# Side-chain changes in a minibinder against bacterial shikimate kinase

This site on bacterial shikimate kinase posed a problem of mixed chemistry. An exposed phenylalanine lay among histidines, accessible backbone groups and a loop carrying both charges, so a binder had to cover nonpolar surface without stranding the polar groups around it.

Target sequence: MVMAMAADMNQTAQYPESFLSWKTTHLLYFRLMIITLTGFMGVGKSTIAARLAQHLFCRHADLDHEIETGEHMSVEEIFATRGEAHFRHLEERYLSNIIDSCTDKVMVLSLGGGAIMSPVNQKLLKDKTYCIYLRASIETMAARLSKARKSRPLLKDKSEDELRTEIERLFQAREPGYEAVAKLVVNADKNSVHDILCTIINSI

Starting minibinder, 81 residues: MTKEEIYAMAFFKAIRMVQYAMLYKLNKKEKKKLLKALDKGIEEGEKFYEAVKKRLGKDDGNTWWIKNVIERFKEVKKEYE

Computed backbone of the complex, before any changes:
């Protein structure tokens, strides 16, 4: 458990191996690093992103929230008044602007589950970010989304079978994109937030 | 070694101790080590901040990040005292 931390207690260049990337990247700290989190809805992206940002002493931004703030409208309102195609265009524009204007040493950016469908977004994520895909089984995602049913108006009227069918349909459409773009894939099934964070910290 | 590099050593050691404390529950001995590392990390971190600020400017992302980390060290120190 603490072999890497035992090396850290020494003030010499003997940092733990799991954090040697921090020492090696010490010379690279003067480069921008945007870490993006992708994954289907209900997988816990925002929770993981917020916690990861704390561990990296940096800010966390959420693409949907950035759009809502900039447009002064909720995502639901944008869909209702301007349509999904317009929202997908906003996603592309805001993602590009966040990436191009970022001056932070490091930041964590979480994405909505549908943002991956845009080829423009896929190229930006692959070329300009360290993209992490939080993978979960349909069973895990269905269970989590079922618990959030009351807080998600589109889900509150679906039977368990209807919900599972819709999740399967959406996931099958999106999953190839998540896999294609990711530099790191982390399984969220039966892993705690703590375990997921440990995996990410040790990998980056 | 440059002065900047010397200051950075204590700063980065404190970072790793804080990251460990975020992931694991600390026993009494580990809490004492964390507090000692934070004291040194803040002291040398302020020097590191000033050296980087002089070299890169106060608005540079590296300079800003170092300042942010030092403030976080002070918060963590208060939590464990």
């Amino acid at each position: 458990m603490v072999m890497a931390m035992a090396a850290d207690m020494n003030q010499t260049a003997q940092y733990p191996e799991s954090f040697l990337s921090w020492k090696t990247t010490h010379l690279l700290y003067f480069r921008l690093m945007i870490i993006t989190l992708t994954g289907f809805m209900g997988v816990g992206k925002s929770t993981i992103a917020a916690r990861l940002a704390q561990h990296l002493f940096c800010r966390h931004a959420d693409l949907d929230h950035e759009i809502e703030t900039g447009e002064h409208m909720s995502v639901e309102e944008i869909f209702a008044t301007r349509g999904e195609a317009h929202f997908r265009h906003l996603e592309e524009r805001y993602l590009s602007n966040i990436i191009d204007s970022c001056t932070d040493k490091v930041m964590v950016l979480s994405l909505g589950g549908g943002a991956i469908m845009s080829p423009v977004n896929q190229k930006l994520l692959k070329d300009k970010t360290y993209c992490i895909y939080l993978r979960a089984s349909i069973e895990t995602m269905a269970a989590r989304l079922s618990k959030a049913r009351k807080s998600r108006p589109l889900l509150k009227d679906k039977s368990e079978d209807e919900l599972r069918t819709e999740i399967e349909r959406l996931f099958q459409a999106r999953e190839p994109g998540y896999e294609a773009v990711a530099k790191l894939v982390v399984n969220a099934d039966k892993n705690s937030v703590h375990d997921i964070l440990c995996t990410i910290i040790n990998s980056i | 070694m440059t002065k900047e590099e010397i200051y950075a050593m204590a700063f980065f050691k404190a970072i790793r101790m804080v990251q460990y404390a975020m992931l694991y529950k600390l026993n009494k001995k580990e809490k004492k080590k964390l507090l000692k590392a934070l004291d040194k990390g803040i002291e040398e971190g302020e020097k590191f901040y000033e050296a980087v600020k002089k070299r890169l400017g106060k608005d540079d992302g590296n300079t800003w990040w170092i300042k942010n980390v030092i403030e976080r060290f002070k918060e963590v120190k208060k939590e464990y005292e």

All structures and binding outcomes here were predicted by computer, not measured.

At the start, binder I15 and V18 on helix 1 and V69 and R72 on helix 3 surrounded target F57. Binder Q19 and W65 hydrogen-bonded to the nearby target backbone, while binder L23 and Y24 reached target H194. Each variant made one change to the template, meaning the best design up to that point, and was compared with it.

## Variant 1: M17Y

M17Y, in helix 1, was predicted to impair binding severely. The methionine had rested against target M9, and with tyrosine the binder could not be placed reliably. A rigid ring may have fitted this particular arrangement poorly, but no dependable structure showed why. The starting design remained the template.

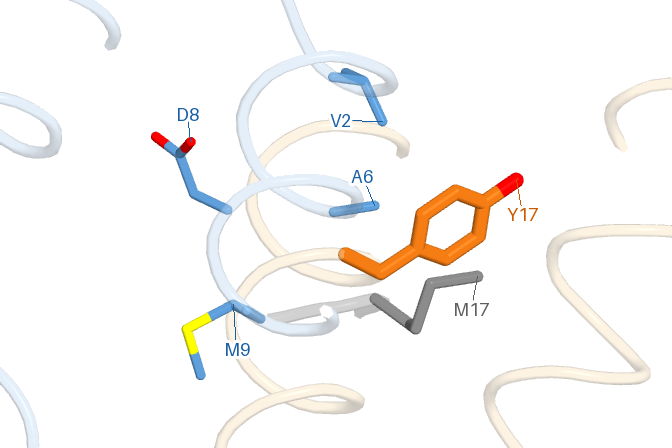
M17Y is shown near target V2, A6, D8 and M9, with the old side chain gray, the new one orange and target residues blue. Only one of the repeated predictions is pictured each time, with dashes for its possible hydrogen bonds; some don't hold up in repeat predictions, and the text doesn't count them.

## Variant 2: W65Y

With W65Y, in helix 3, the modelled interface deteriorated, and the change was dropped. Tryptophan had touched target Y29 and K105 and hydrogen-bonded to the backbone of L56 and F57. In a shifted pose, tyrosine kept the L56 bond and lay against F57 and K105, but lost Y29 and the F57 bond. The smaller phenol apparently replaced the indole only in part.

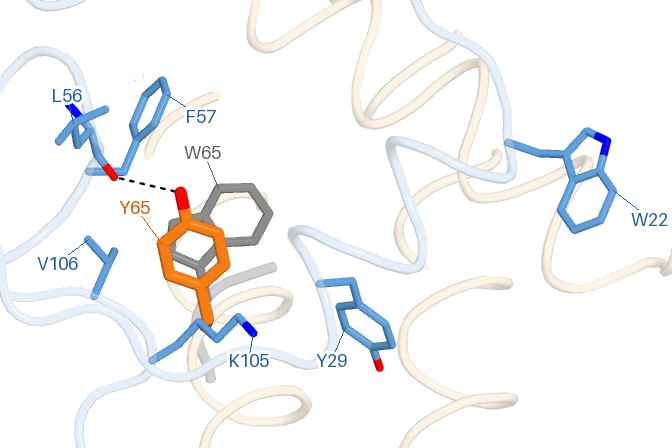
W65Y is shown with target Y29, L56, F57 and K105.

## Variant 3: K13Q

K13Q left predicted binding essentially unchanged and was not kept. This helix 1 lysine had only grazed target Y15, and glutamine found no lasting partner as the binder moved. The positive charge seemed to contribute little.

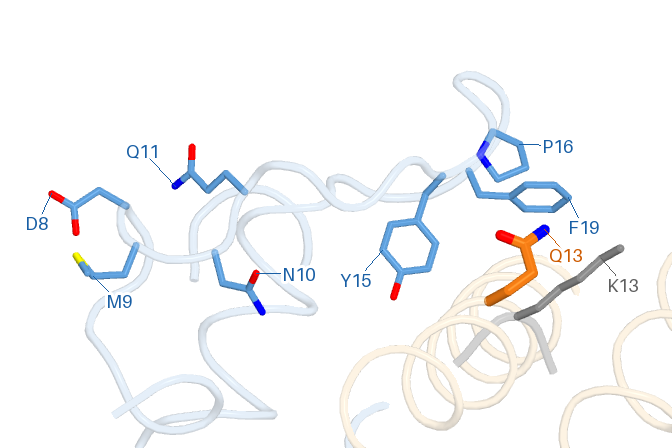
K13Q appears near target D8, M9, Y15 and F19.

## Variant 4: I15M

The modelled interface was about as good with I15M, so the template stood. Both side chains reached from helix 1 to target F57, suggesting that a flexible thioether could cover the ring about as well as a branched hydrocarbon.

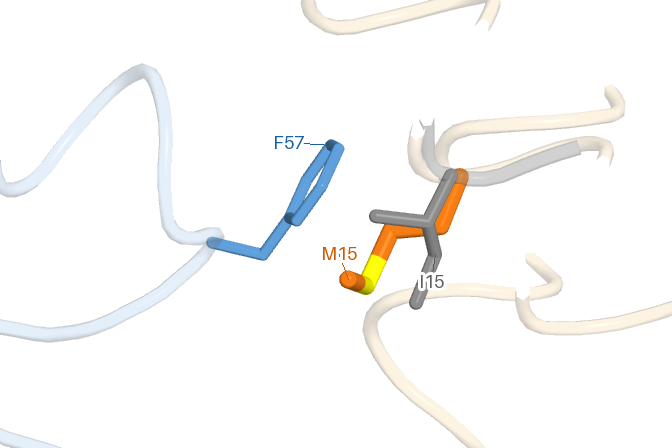
I15M is shown beside target F57, with the old binder overlaid on the new pose.

## Variant 5: Y24L

Predicted binding was sharply reduced by Y24L, which was discarded. Tyrosine, in the loop after helix 1, had leaned on target H194; the leucine variant had no trustworthy binding geometry. Leucine is hydrophobic but lacks both the flat ring and the hydroxyl, so hydrophobicity alone seemed insufficient.

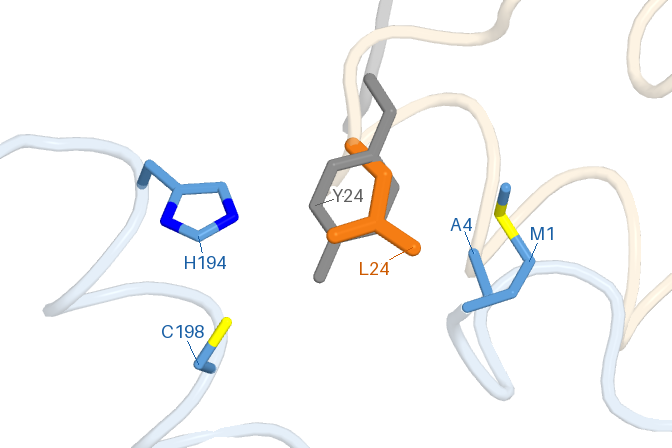
Y24L is drawn with target M1, A4, H194 and C198.

## Variant 6: L23F

L23F was predicted to impair binding, and leucine stayed. From the end of helix 1, it had nestled among target H55, H194 and C198, with its backbone hydrogen-bonded to H194. Phenylalanine left the binder's placement uncertain, perhaps because a broad ring was too bulky for that junction between target helices.

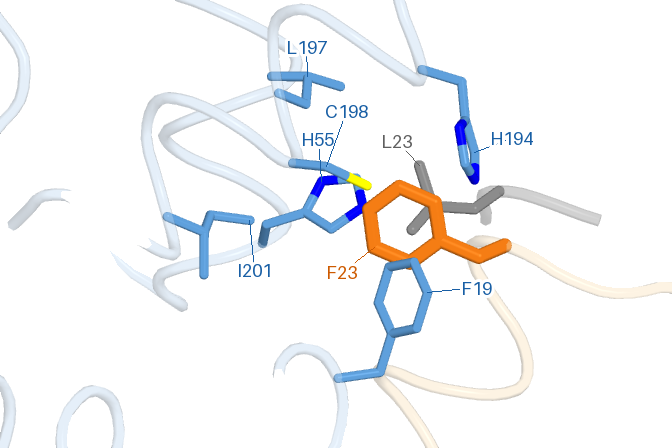
L23F is shown among target H55, H194, L197 and C198.

## Variant 7: I15V

I15V made no appreciable difference to predicted binding and was not adopted. The shorter valine still met target F57, and a shift in pose brought binder F12 against target F30. Together with I15M, this suggested that position 15 accepted nonpolar side chains of several shapes.

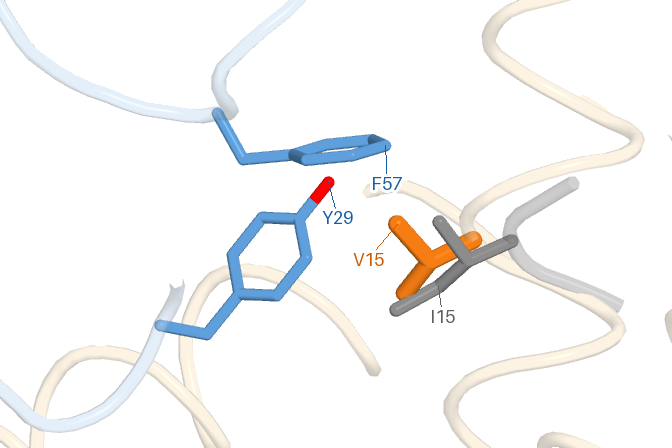
I15V appears beside target Y29 and F57.

## Variant 8: Y24R

The modelled interface deteriorated greatly with Y24R, leaving the template as it was. Tyrosine's contact with target H194 gave way to a complex with no well-defined arrangement. Arginine's planar guanidinium can stack on rings, but its charge and flexibility may have made it a poor substitute here.

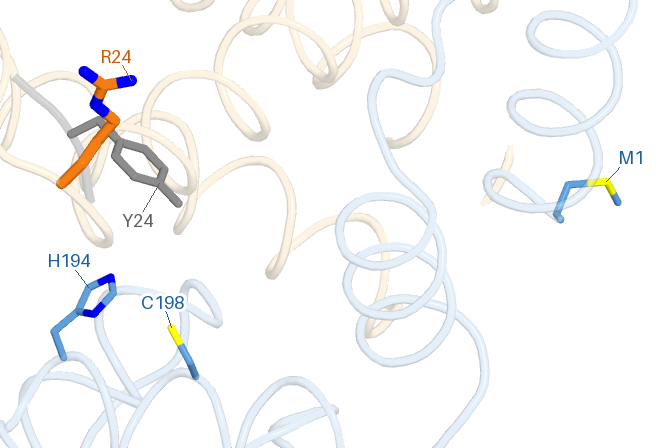
Y24R is shown with target M1, H194 and C198.

## Variant 9: Y24K

Y24K greatly reduced predicted binding and was set aside. Again the binder had no reliable position once the ring against target H194 was gone. With one aliphatic and two cationic replacements all faring badly, the likeliest common cause was the loss of tyrosine itself.

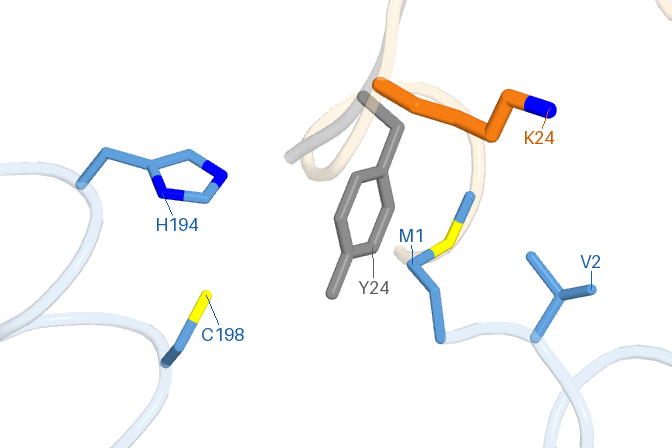
Y24K is overlaid on the earlier design's pose, near target M1, V2, H194 and C198.

## Variant 10: R16E

R16E, a charge reversal in helix 1, was predicted to improve binding and was carried into the template. Arginine had only brushed target M5, Y15, F19 and L20, whereas glutamate settled against Y15 and F19. The binder also moved, bringing its F12 onto target L27 and its Q19 against target H55 and F57. No salt bridge appeared, so the benefit may have come from a shorter side chain letting the helix seat more closely.

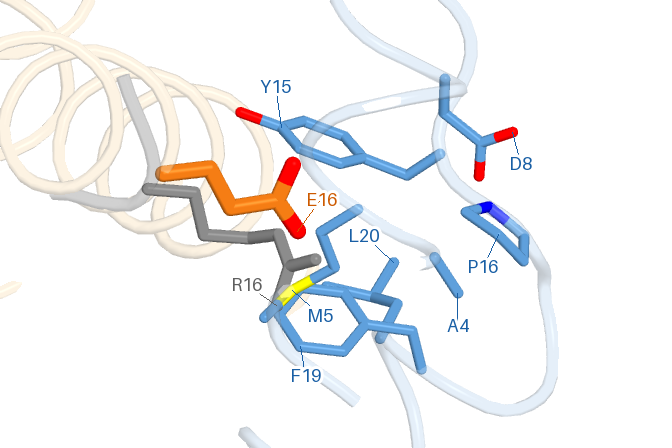
R16E is drawn with target M5, Y15, F19 and L20.

## Variant 11: M22Q

Adding M22Q to the R16E template reduced predicted binding, so methionine was retained. It had lain against target Q54 and F57 from helix 1. Glutamine instead contacted target H55 and formed hydrogen bonds with R51 and H55. In the shifted pose, binder R72 bonded to the target Q54 backbone and binder F73 reached target F57, but binder F12, E16 and L23 lost target L27, F19 and C198, respectively. Polar groups must shed water to pair, and the new bonds probably did not repay the lost packing.

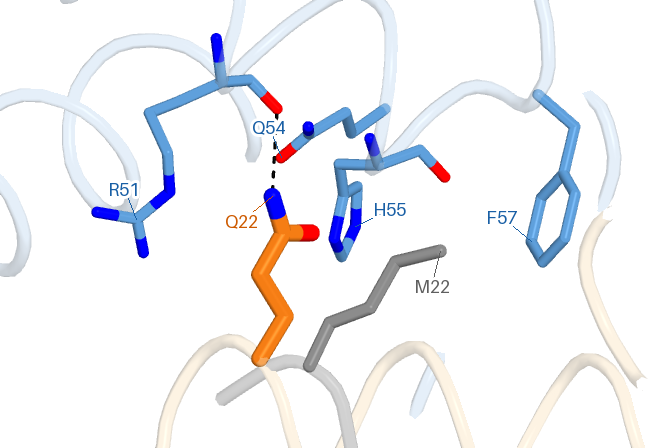
M22Q is shown with target R51, Q54, H55 and F57.

## Variant 12: W64R

The modelled interface improved with W64R, making R16E+W64R the template. This helix 3 tryptophan had no consistent partner. Arginine formed a salt bridge with target D104 and hydrogen bonds to both the side chain and backbone of target T103. Its long reach and cationic, donor-rich tip suited that loop, and plausibly outweighed the loss of binder E16's contact with target F19 as the pose adjusted.

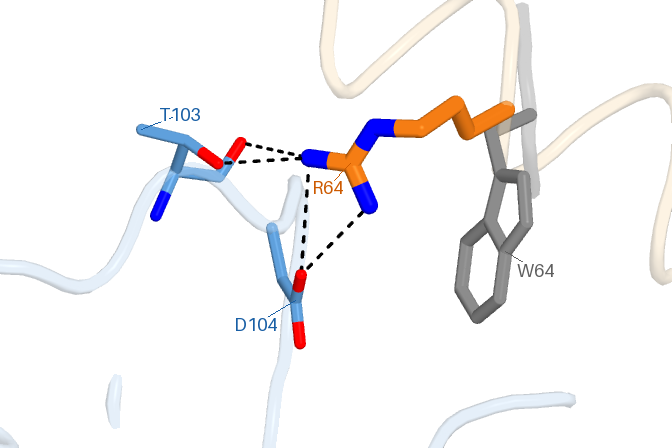
W64R appears beside target T103 and D104.

## Variant 13: M17Y

On the R16E+W64R template, M17Y left predicted binding about the same and was not kept. Methionine now only skimmed target M9, and tyrosine made no persistent contact in a shifted pose. The same change had been very costly in the starting design; the intervening shifts may have eased position 17 away from the target.

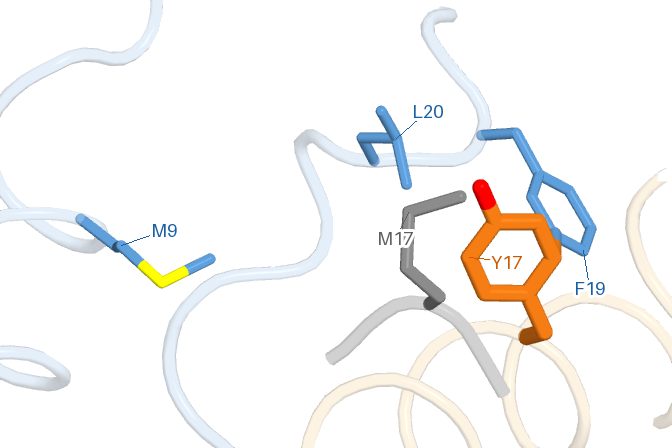
M17Y is shown near target M9, F19 and L20.

## Variant 14: Y20I

Y20I neither improved nor impaired predicted binding appreciably, and the template stood. Neither residue at this helix 1 position held a contact with the target, which probably explained the tolerance. A shift brought binder F12 against target K23 without evident benefit.

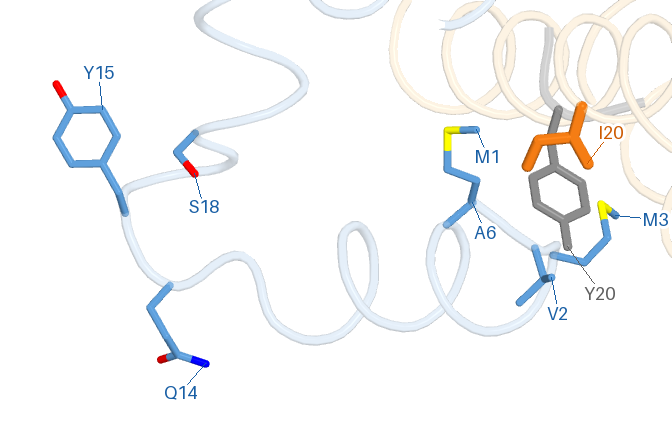
Y20I is drawn near target M1, V2, Y15 and S18.

## Variant 15: F12H

With F12H, the modelled interface held roughly level, and the change was not taken forward. Phenylalanine had touched target T25, while histidine met K23 and L27 after the binder moved. This helix 1 position had switched partners repeatedly, suggesting an adaptable edge of the interface that could accept a more polar ring.

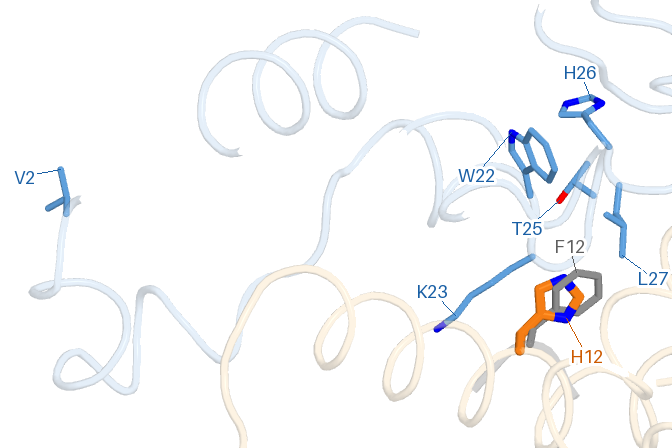
F12H is shown with target K23, T25, H26 and L27.

## Variant 16: G61Y

G61Y, in helix 3, was predicted to impair binding and was dropped. Glycine had made only glancing contact with the target's T103–K105 loop. Tyrosine pressed against D104 and K105, and in the altered pose binder W65 and R72 gained bonds to the target backbone at F57 and Q54. However, binder N62 lost its hydrogen bond to target K105, binder R64 its bond to the target T103 backbone, and binder Y24 its contact with target H194. The added bulk seemed to lever the binder away from more useful interactions.

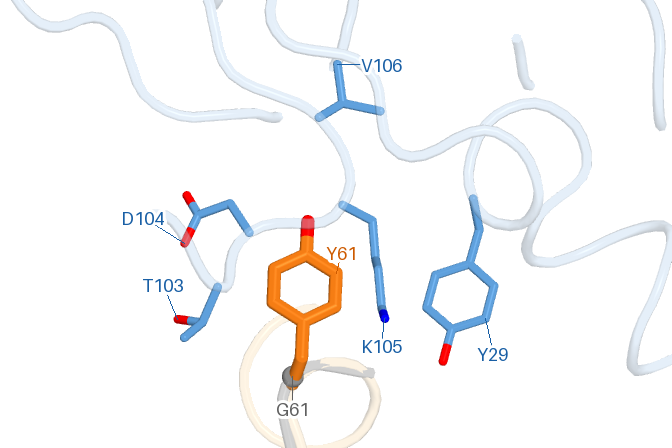
G61Y is shown by target T103, D104 and K105, with the old binder overlaid on the new pose.

## Variant 17: W65M

Predicted binding fell steeply with W65M, so tryptophan stayed. It had hydrogen-bonded to the target L56 backbone while resting against F57 and K105; methionine sustained none of this. As the pose moved, binder N62 also lost its bond to target K105. New packing of binder R64 against target T103 and binder F73 against target F57 did not compensate. The order of tryptophan, then tyrosine, then methionine suggested a need for a large ring that also donates a hydrogen bond, although the two changes were made on different templates.

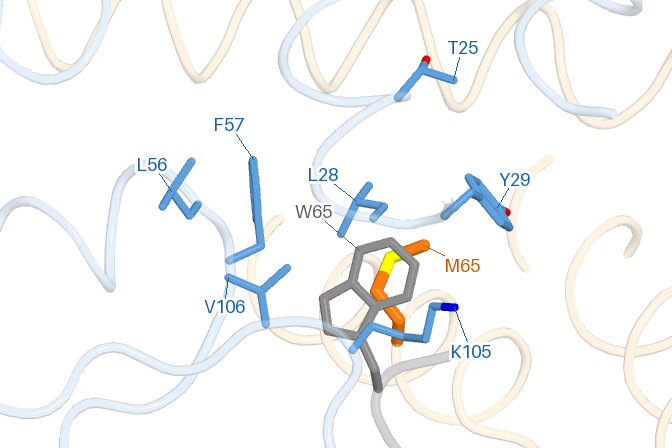
W65M is drawn with target Y29, L56, F57 and K105.

## Variant 18: Q19R

Q19R, in helix 1, made the modelled interface deteriorate severely and was discarded. Glutamine had bonded to the target H55 backbone and fitted against H55 and F57. Arginine kept a bond to that backbone but lost both packing contacts as the binder shifted. The longer, charged side chain probably could not occupy the same space, and the hydrogen bond alone appeared insufficient.

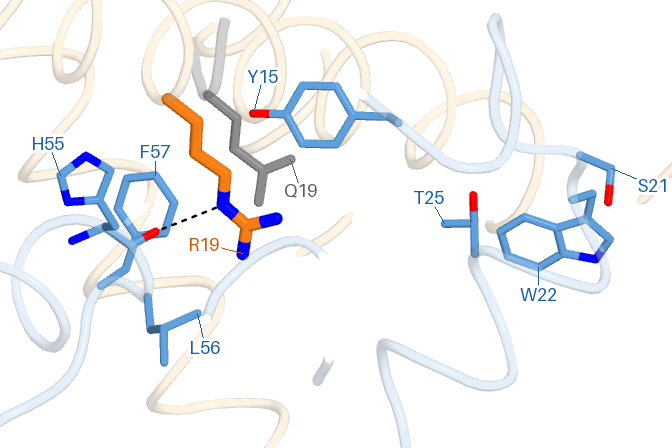
Q19R appears with target W22, H55, L56 and F57.

## The resulting design

The best design overall was R16E+W64R, with predicted binding greatly improved over the start and a confidently modelled interface.

Final sequence: MTKEEIYAMAFFKAIEMVQYAMLYKLNKKEKKKLLKALDKGIEEGEKFYEAVKKRLGKDDGNTRWIKNVIERFKEVKKEYE

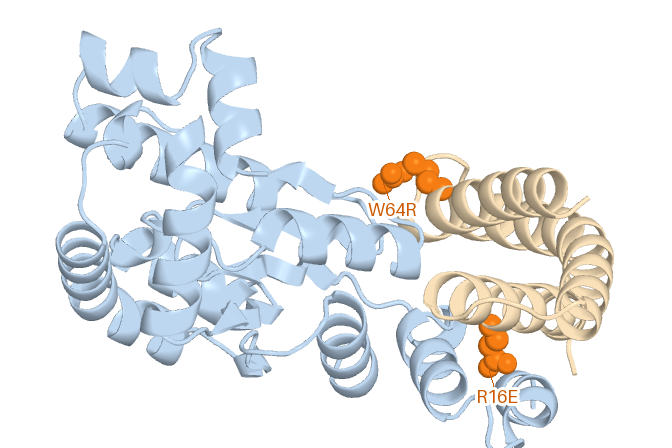
The whole complex is shown with the target pale blue, the binder pale orange and the R16E+W64R side chains as orange spheres.

## What this target wants from a binder

The predictions favored a largely nonpolar cover over target F57, formed by binder I15, V18, M22 and V69 together with R72. Beside it they favored residues that both packed and hydrogen-bonded to the target backbone: glutamine at binder position 19 and tryptophan at 65. Binder V18, V69 and R72 were never varied, so their roles rested on modelled contacts alone.

On one flank, the preferred binder residues were leucine at 23, between target H55, H194 and C198, and tyrosine at 24, against target H194. On the other, the target's T103–K105 loop favored polar partners, with arginine at binder position 64 pairing with T103 and D104, and the unvaried binder N62 bonding to K105. At binder position 16, near target Y15, glutamate was favored over arginine.

The predictions argued against added bulk at binder positions 23 and 61, leucine or cationic residues at 24, arginine at 19, glutamine at 22 and smaller side chains at 65. Positions 12, 13, 15 and 20 tolerated the changes tried, while tyrosine at 17 was tolerated only on the later template. New contacts did not improve predicted binding when they came at the cost of several established ones.